# Mutating a minibinder against a pyridoxamine 5'-phosphate oxidase family protein

The target is a pyridoxamine 5'-phosphate oxidase family protein from Sphingobacteriaceae.

Target sequence: METTHLEGIQQLRGLINRGDVAMLCTIHEDHIRSRPMATSDIDEEGNIWFFTDEHSHTTQQLNKNHRITLSYSDHLNGIYLCLNGSASVVKDKNKMEKLFNAVAYEFFPKGLDDPKIALLKVEPKHAEYWDSRDNTMVNFIGILGSSLTEHLQAHISHKEIDL

Starting binder sequence: MLTKKEKNKAYIDELLELLEHFQPNDEDSTFILIVYIVKLLENIEDDNSDDAKEIKKLLRELLKQIRDGKVDEKMLKRVKRQLKEYKKQI

A model of the two together, with the target as the first chain:
């Protein structure tokens, strides 16, 4: 479990870079909403961090339903990553100071003095990616590292082989 | 994978495409444009050639115009021209 979990985190950290634009999908009632987000960090625990407006529609939707999908597309390297998990909006001033960057400045020029600035924390649970340059169609990254992760991996792999 | 120069050329190509289709009222495409401008500025921060100094200056001014909601076609043409000139140099 611990080894598989750490391997999943290391795989994600190798695929996701600071500044990468991702599509975040949220649930709003019976609809899926999506928007681009600029990645601020992926930390040693595998959490993915974004700056956000704490009053945004994204924040409102996440307060009602934390389930998300996050997608990265790197056409230049042929990597396509889709993950699912949960997300929450937090106001952690120390973390915001650590992560504040040039992209965040363009949207929050007053920095941490802007009362609306907040962080969106994504906790991935499952991920899969496709690497077209390595002729790999799908790889599954088990972030949970538990029996549920093993069950889901077997399901997904079997399904993709049949298709 | 890509070298720093190859990555910078790819960023320039993406910026040129984004600028070609730029519409100030499209929040998502404007967001992506801003991110790519910042990425290029960070990657060429240490390049002090005349062409690099000019494009950094123009890109920072374009970011200011985007924040102010006052982007004009003259600025867009200047940026596109200087991006092409800088790409040739690297």
């Amino acid at each position: 479990m611990e080894t598989t979990h750490l391997e999943g985190i290391q795989q994600l950290r190798g695929l996701i870079n600071r500044g990468d634009v991702a599509m975040l999908c949220t649930i709003h009632e019976d609809h899926i909403r999506s928007r681009p987000m600029a990645t601020s960090d992926i930390d040693e625990e595998g959490n993915i961090w974004f700056f956000t407006d704490e009053h945004s529609h994204t924040t409102q939707q996440l307060n009602k339903n934390h389930r998300i999908t996050l997608s990265y597309s790197d056409h230049l390297n042929g990597i396509y990553l889709c993950l699912n998990g949960s997300a929450s909006v937090v106001k952690d001033k120390n973390k915001m100071e650590k992560l504040f960057n040039a992209v965040a400045y363009e949207f929050f020029p007053k920095g941490l003095d802007d009362p609306k600035i907040a962080l969106l924390k994504v906790e991935p649970k499952h991920a899969e990616y496709w690497d077209s340059r390595d002729n790999t169609m799908v790889n599954f990254i088990g972030i949970l590292g538990s029996s549920l992760t093993e069950h889901l991996q077997a399901h997904i792999s079997h399904k993709e082989i049949d298709l | 994978m890509l070298t720093k120069k190859e990555k910078n050329k790819a960023y320039i190509d993406e910026l040129l495409e984004l600028l070609e289709h730029f519409q100030p009222n499209d929040e998502d495409s404007t967001f992506i444009l801003i991110v790519y401008i910042v990425k290029l500025l960070e990657n060429i921060e240490d390049d002090n050639s005349d062409d690099a100094k000019e494009i950094k200056k123009l890109l920072r001014e374009l970011l200011k115009q985007i924040r102010d909601g006052k982007v004009d076609e003259k600025m867009l043409k200047r940026v596109k021209r200087q991006l092409k000139e800088y790409k040739k140099q690297i």

All structures and binding outcomes described here are computational predictions, not measurements.

## Step 1: p.Ala10Lys

The predicted interface for p.Ala10Lys is likely worse than that of the starting design, which remains the current lead. Ala10, in helix 1 of the binder, rests against Leu76 in a target loop. Lysine keeps this contact, so the contacts do not explain the setback. One possibility is that added positive charge is unwelcome in a stretch of the binder already rich in lysine.

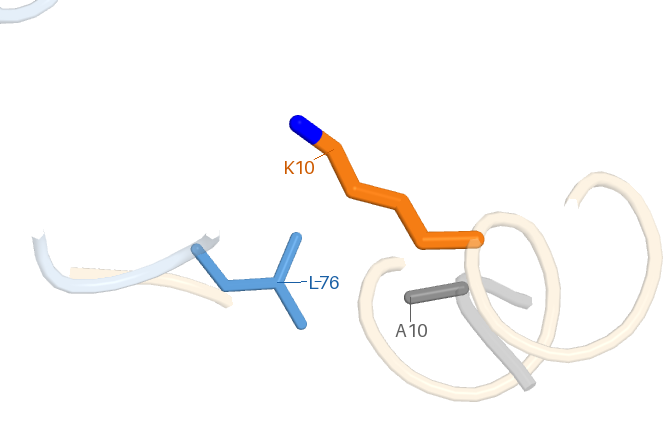
Close-up of p.Ala10Lys, with the old side chain in gray, the new one in orange and target Leu76 in blue. Throughout, dashed lines are the polar contacts of just the one model drawn; the description keeps to bonds found in a majority of the models.

## Step 2: p.Asp28Val

The mutation p.Asp28Val is predicted to leave the stability of the complex essentially unchanged. Asp28, in binder helix 2, lies against Pro36 on a target strand. Valine does the same, and binder Ile32 gains a contact with target Val21. The contact with the proline ring apparently needs no charge, yet a hydrophobic side chain brings no clear benefit. The current lead keeps Asp28.

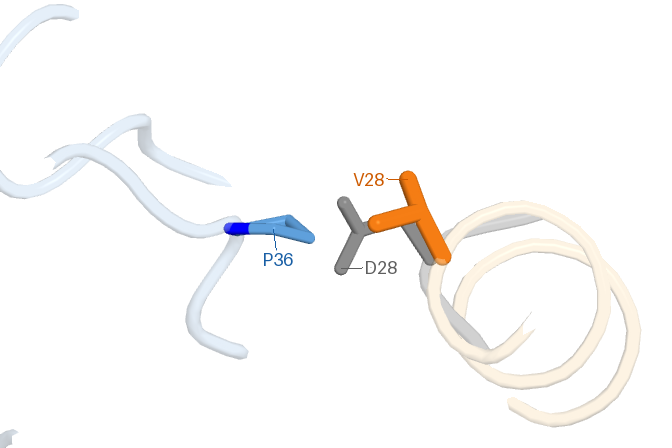
Close-up of p.Asp28Val with target Pro36.

## Step 3: p.Lys39Glu

The calculations indicate that p.Lys39Glu disfavors complex formation relative to the current lead. Lys39, in binder helix 2, only grazes target Gly19 and Asp20, whereas glutamate settles against Gly19. That firmer contact comes with a reversal of charge, and repulsion from the target's Asp20 plausibly outweighs any gain in packing. The mutation is discarded.

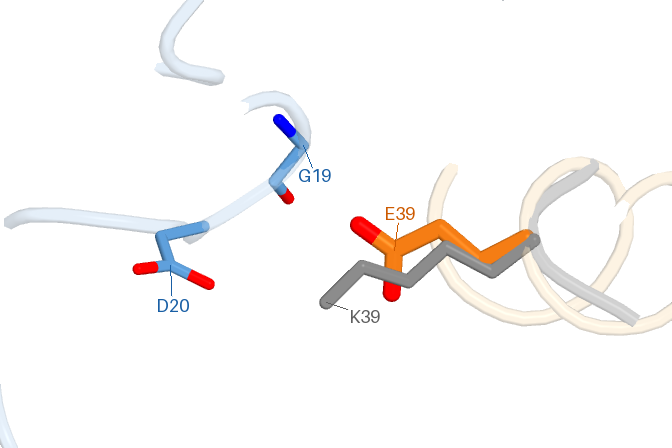
Close-up of p.Lys39Glu with target Gly19 and Asp20.

## Step 4: p.Leu2Pro + p.Phe31Tyr

The predicted affinity of the p.Leu2Pro + p.Phe31Tyr variant increases over that of the current lead. In the binder's N-terminal loop, Leu2 contacts target Leu76, while proline reaches both Leu76 and Asn77. In binder helix 2, Phe31 sits among target Pro36, Met37, Ala38 and Phe107. Tyrosine keeps an aromatic ring against Pro36, Met37 and Phe107 and exchanges the packing against Ala38 for a hydrogen bond to its backbone. Nearby, binder Ile32 picks up target Val21, and binder Val35 shifts from target Val21 to Ala38.

A stiffer loop, the new hydrogen bond or the repacking could each help, but this step cannot separate the two mutations. Both are carried forward in the new current lead.

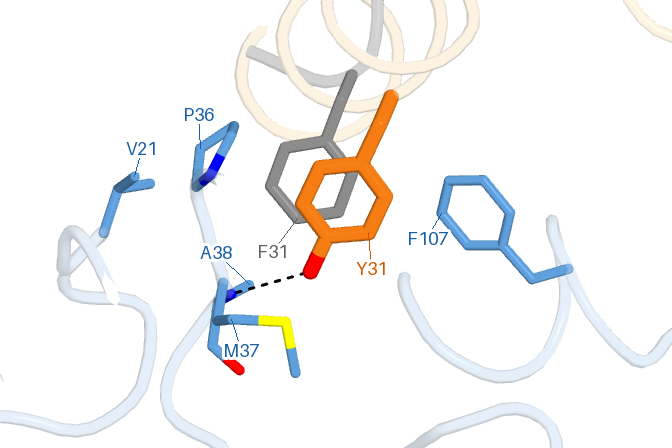
Close-up of p.Phe31Tyr with target Val21, Pro36, Met37, Ala38 and Phe107.

## Step 5: p.Tyr31His + p.Val35Met

With p.Tyr31His + p.Val35Met in place, binding is predicted to be much weaker than for the current lead. Histidine at binder position 31 retains only target Phe107, giving up Pro36, Met37 and the hydrogen bond to Ala38. One turn along helix 2, binder Val35 contacts target Ala38, while the longer methionine spreads across Val21, Met37, Ala38 and Phe107. Binder Lys39 gains packing against target Gly19, and binder Asp28 loses target Pro36.

A reasonable reading is that the smaller, more polar ring fills this nonpolar patch poorly and a flexible methionine cannot compensate. Methionine might also crowd the ring out of place. Neither mutation is kept.

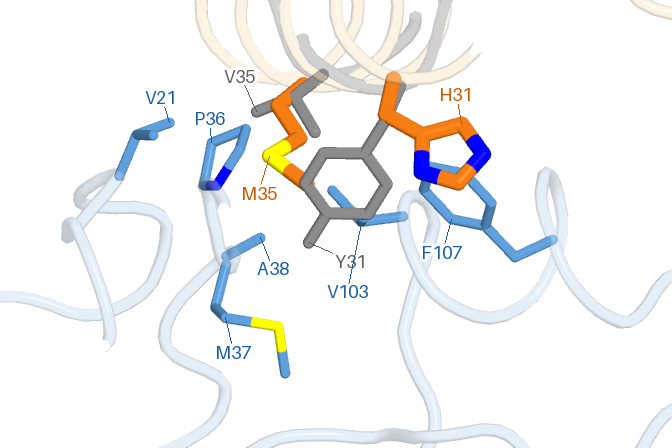
Close-up of p.Tyr31His + p.Val35Met with target Val21, Pro36, Met37, Ala38, Val103 and Phe107.

## Step 6: p.Ile32Ser

The modelled interface for p.Ile32Ser is likely worse than that of the current lead. Ile32, in binder helix 2, spans target Val21 and Pro36, but serine loses Val21 and only brushes Pro36. The short, polar side chain probably leaves uncovered a hydrophobic surface that isoleucine shields from water. The binder retains Ile32.

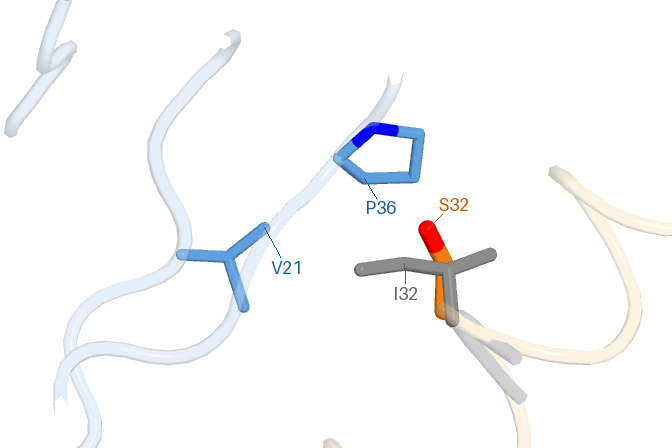
Close-up of p.Ile32Ser with target Val21 and Pro36.

## Step 7: p.Asp28Glu + p.Arg67Phe

The pair p.Asp28Glu + p.Arg67Phe is predicted to destabilize the complex severely. In the current lead, binder Asp28 touches target Pro36, and Arg67 in binder helix 3 forms a salt bridge with Glu106 on a target helix. The variant cannot be placed reliably on the target, so its contacts are unknown. Phenylalanine cannot form a salt bridge, which makes that loss a plausible cause, although the longer side chain at binder position 28 may contribute. Both mutations are dropped.

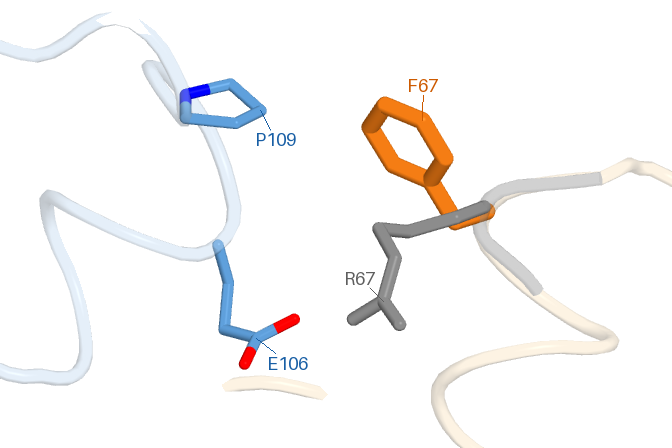
Close-up of p.Arg67Phe with target Glu106 and Pro109, the variant superimposed on the earlier design's pose.

## Step 8: p.Glu42Tyr

The calculations indicate that p.Glu42Tyr strongly disfavors complex formation. In the current lead, Glu42 of binder helix 2 makes only glancing contact with target Ala102. No dependable bound arrangement emerges for the variant, so the cause is uncertain. A bulky ring may not fit at this edge of the interface, or the lost charge may matter. The binder keeps Glu42.

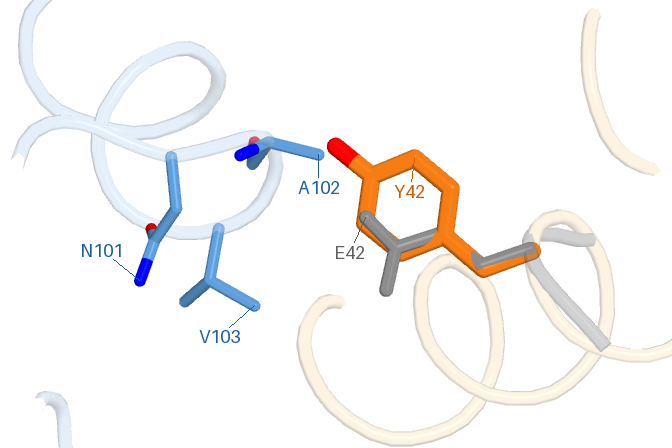
Close-up of p.Glu42Tyr with target Asn101, Ala102 and Val103, the variant superimposed on the earlier design's pose.

## Step 9: p.Tyr31Phe + p.Tyr36Arg

The p.Tyr31Phe + p.Tyr36Arg variant roughly maintains the predicted affinity of the current lead. Phenylalanine at binder position 31 loses the hydrogen bond to target Ala38 but nestles against Pro36, Met37, Ala38 and Phe107. Binder Tyr36, also in helix 2, leans on target Val21, which arginine scarcely reaches. Binder Val35 moves from target Ala38 back to Val21, binder Ile32 loses that valine, and binder Lys39 loses a hydrogen bond to the backbone of target Gly19. Binder Arg67 adds packing against target Glu106.

Unless the two mutations offset each other, the ring at binder position 31 seems to matter more than its hydroxyl, and position 36 need not be aromatic. The current lead is unchanged.

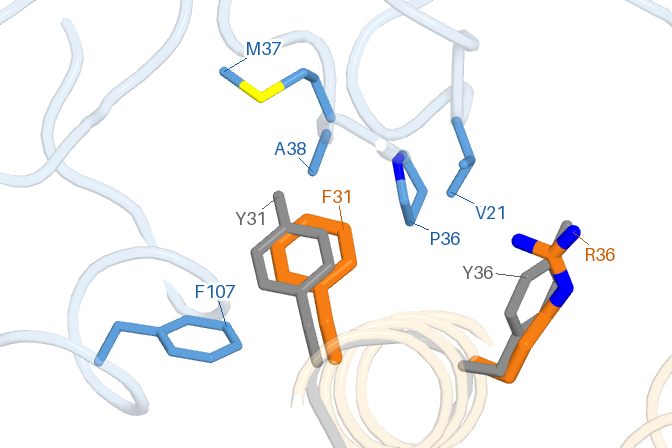
Close-up of p.Tyr31Phe + p.Tyr36Arg with target Val21, Pro36, Met37, Ala38 and Phe107.

## Step 10: p.Ile66Phe

With p.Ile66Phe in place, binding is predicted to be much stronger than for the current lead. Position 66 lies in binder helix 3, and neither isoleucine nor phenylalanine makes a consistent contact with the target. The visible change is next door, where binder Arg67 now lies against target Tyr105 while keeping its salt bridge to Glu106.

The gain belongs to this single mutation, but the mechanism appears indirect. The larger aromatic side chain may adjust the binder's internal packing so that helix 3 presents Arg67 more favorably. The variant becomes the current lead.

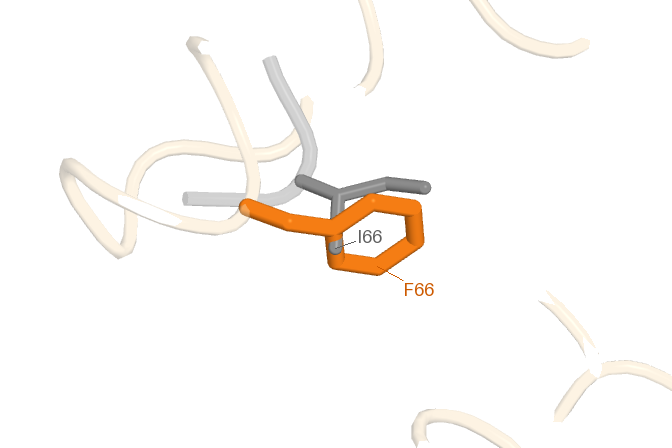
Close-up of p.Ile66Phe, with no target residue near enough to be drawn.

## Step 11: p.Leu63Phe + p.Arg67Lys

The computed interface for p.Leu63Phe + p.Arg67Lys is likely far worse than that of the current lead. Both positions are in binder helix 3. Leu63 sits against target Glu106, with which phenylalanine makes only marginal contact. Lysine at binder position 67 preserves the salt bridge to target Glu106 but loses arginine's contact with Tyr105.

The salt bridge alone therefore seems insufficient. Arginine's flat guanidinium group may suit the target's tyrosine better than lysine's amine does, or phenylalanine may fit poorly in leucine's place. The effects cannot be separated, and neither mutation is kept.

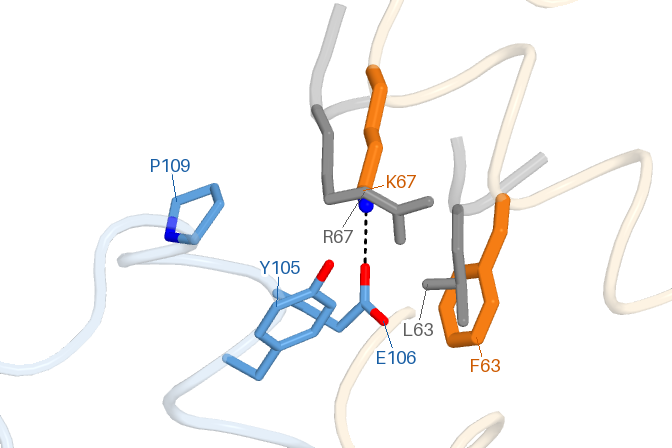
Close-up of p.Leu63Phe + p.Arg67Lys with target Tyr105, Glu106 and Pro109.

## Step 12: p.Asp46Lys + p.Leu83Ala

The pair p.Asp46Lys + p.Leu83Ala is expected to leave the complex about as stable as that of the current lead. Asp46 lies in a binder loop and Leu83 in binder helix 4, and neither position engages the target consistently before or after mutation. This probably explains why a charge reversal and a shortened side chain together have so little effect. The pair is not carried forward.

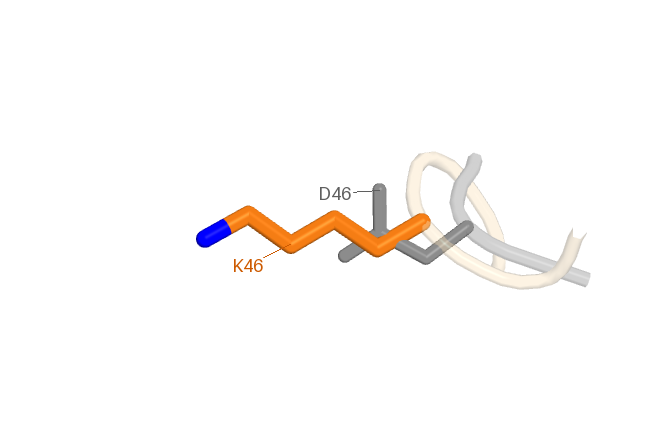
Close-up of p.Asp46Lys, with no target residue near enough to be drawn.

## Step 13: p.Met1Ser

The calculations indicate that p.Met1Ser is roughly neutral toward complex formation. At the tip of the binder's N-terminal loop, Met1 skims target Asn77 and Arg133, and serine keeps only a faint contact with Asn77. Such light contacts at a chain end probably contribute little. The current lead retains Met1.

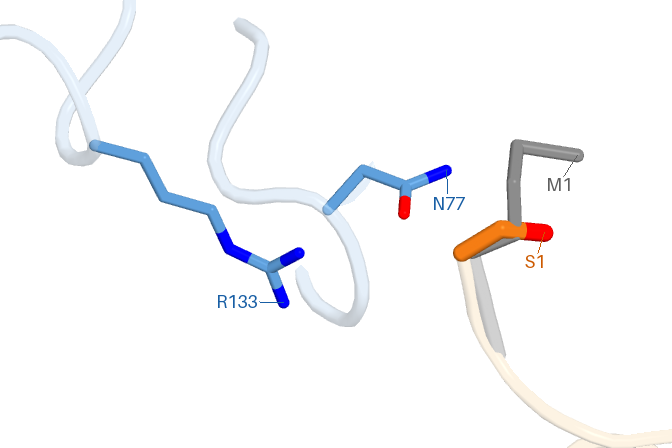
Close-up of p.Met1Ser with target Asn77 and Arg133.

## Step 14: p.Val35Thr

The predicted affinity of the p.Val35Thr variant decreases relative to the current lead. Val35, in binder helix 2, contacts target Ala38, whereas threonine contacts Val21 instead. Binder Ile32 and Tyr36 both lose target Val21, although binder Tyr31 gains packing against target Ala38. Threonine has nearly the shape of valine, with a hydroxyl replacing a methyl group, so the likely cost is a polar group in nonpolar surroundings and the disturbance of its neighbors. The binder keeps Val35.

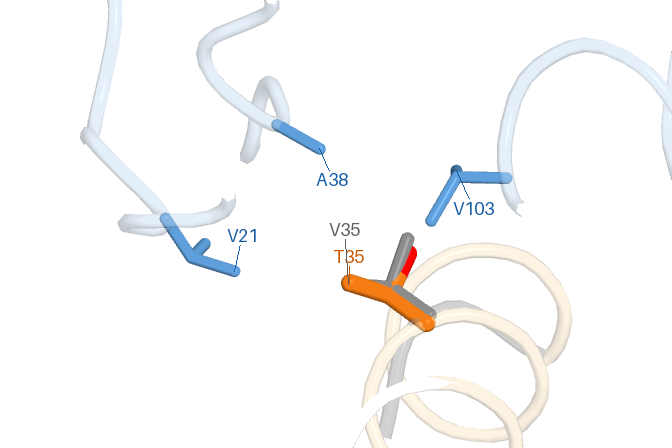
Close-up of p.Val35Thr with target Val21, Ala38 and Val103.

## Step 15: p.Ile34Val

With p.Ile34Val in place, predicted binding is about the same as for the current lead. Ile34, in binder helix 2, rests against target Glu106 and Phe107, and valine preserves both contacts. The two side chains are hydrophobic and beta-branched, and isoleucine's extra carbon appears dispensable. With no gain, the mutation is not adopted.

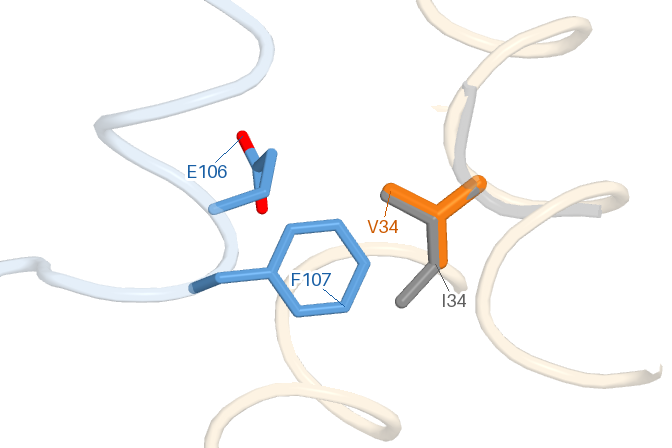
Close-up of p.Ile34Val with target Glu106 and Phe107.

## Step 16: p.Ala10Glu

The predicted interface for p.Ala10Glu is likely on a par with that of the current lead. Ala10 in binder helix 1 lies against target Leu76, while glutamate hardly meets it, suggesting that close packing here is not essential. Since glutamate is tolerated and lysine in step 1 is not, charge may matter more than size, although the two are tested in different leads. The binder retains Ala10.

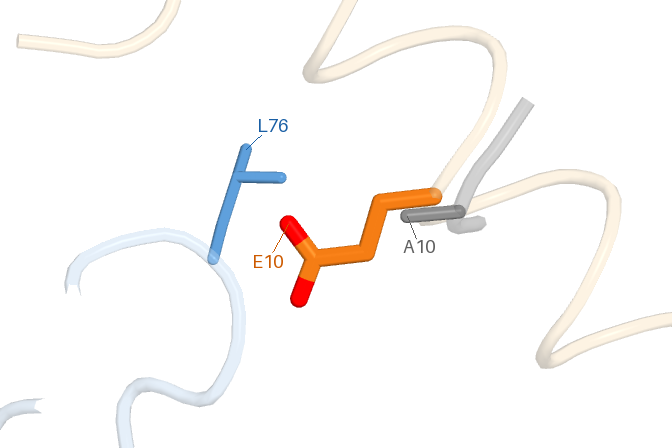
Close-up of p.Ala10Glu with target Leu76.

## Step 17: p.Tyr31Leu

The mutation p.Tyr31Leu is predicted to destabilize the complex greatly. In the current lead, Tyr31 of binder helix 2 contacts target Pro36, Met37 and Phe107 and hydrogen-bonds to the backbone of Ala38. The leucine variant yields no trustworthy model of the complex, so its contacts cannot be described. Phenylalanine also lacks the hydroxyl yet is tolerated in step 9, which suggests that the site needs a broad aromatic ring and that hydrophobicity alone is not enough. The mutation is discarded.

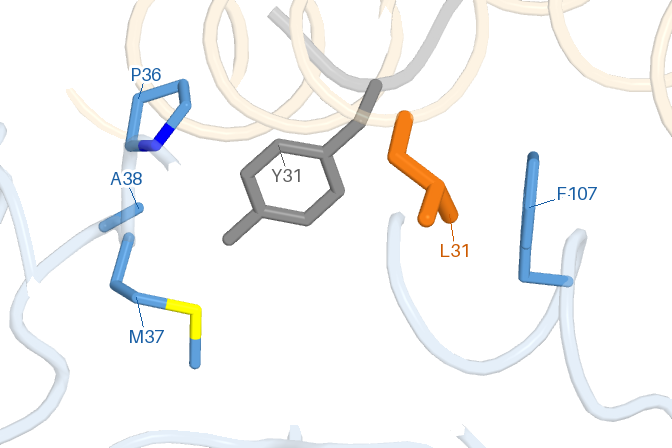
Close-up of p.Tyr31Leu with target Pro36, Met37, Ala38 and Phe107.

## The final design

The best design is the lead established in step 10, carrying p.Leu2Pro + p.Phe31Tyr + p.Ile66Phe. It is predicted to bind far better than the starting design, and its interface is modelled with confidence.

Final binder sequence: MPTKKEKNKAYIDELLELLEHFQPNDEDSTYILIVYIVKLLENIEDDNSDDAKEIKKLLRELLKQFRDGKVDEKMLKRVKRQLKEYKKQI

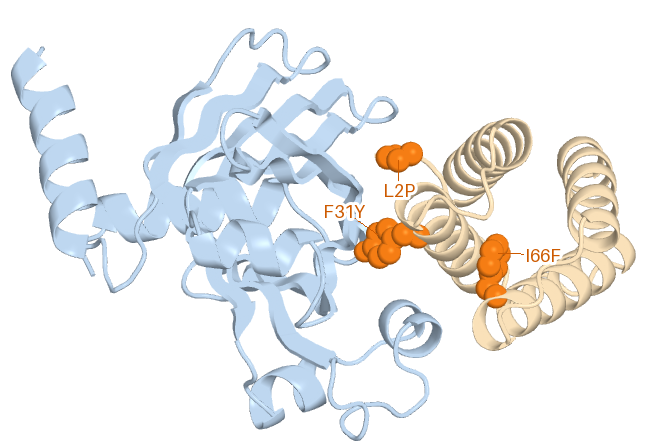
The whole final complex, with the target in pale blue, the binder in pale orange and the side chains that differ from the start as orange spheres.

## What this target wants from a binder

The predictions favor a largely hydrophobic face on binder helix 2, built around tyrosine or phenylalanine at position 31 against target Pro36, Met37, Ala38 and Phe107. Branched nonpolar side chains surround the ring: binder Ile32 covers target Val21 and Pro36, binder Val35 meets target Ala38, and isoleucine or valine at binder position 34 meets target Glu106 and Phe107. Binder Val38 contacts target Ala102 and Val103, though no alternative is tested. Near target Gly19 and Asp20, lysine is preferred to glutamate at binder position 39.

On binder helix 3, the predictions favor keeping Leu63 against target Glu106, together with an Arg67 that both pairs with that glutamate and lies against target Tyr105. Phenylalanine at binder position 66 gives the largest predicted gain, apparently indirectly. Binder Pro2 contacts target Leu76 and Asn77, but its own contribution is never isolated.

The single changes to avoid in the binder, according to the predictions, are leucine at 31, serine at 32, threonine at 35, glutamate at 39, tyrosine at 42 and lysine at 10. Histidine at 31 with methionine at 35 is also strongly disfavored, as are both pairs that replace Arg67. Overall, the predictions favor an aromatic anchor with nonpolar neighbors on helix 2 and a well-supported arginine on helix 3.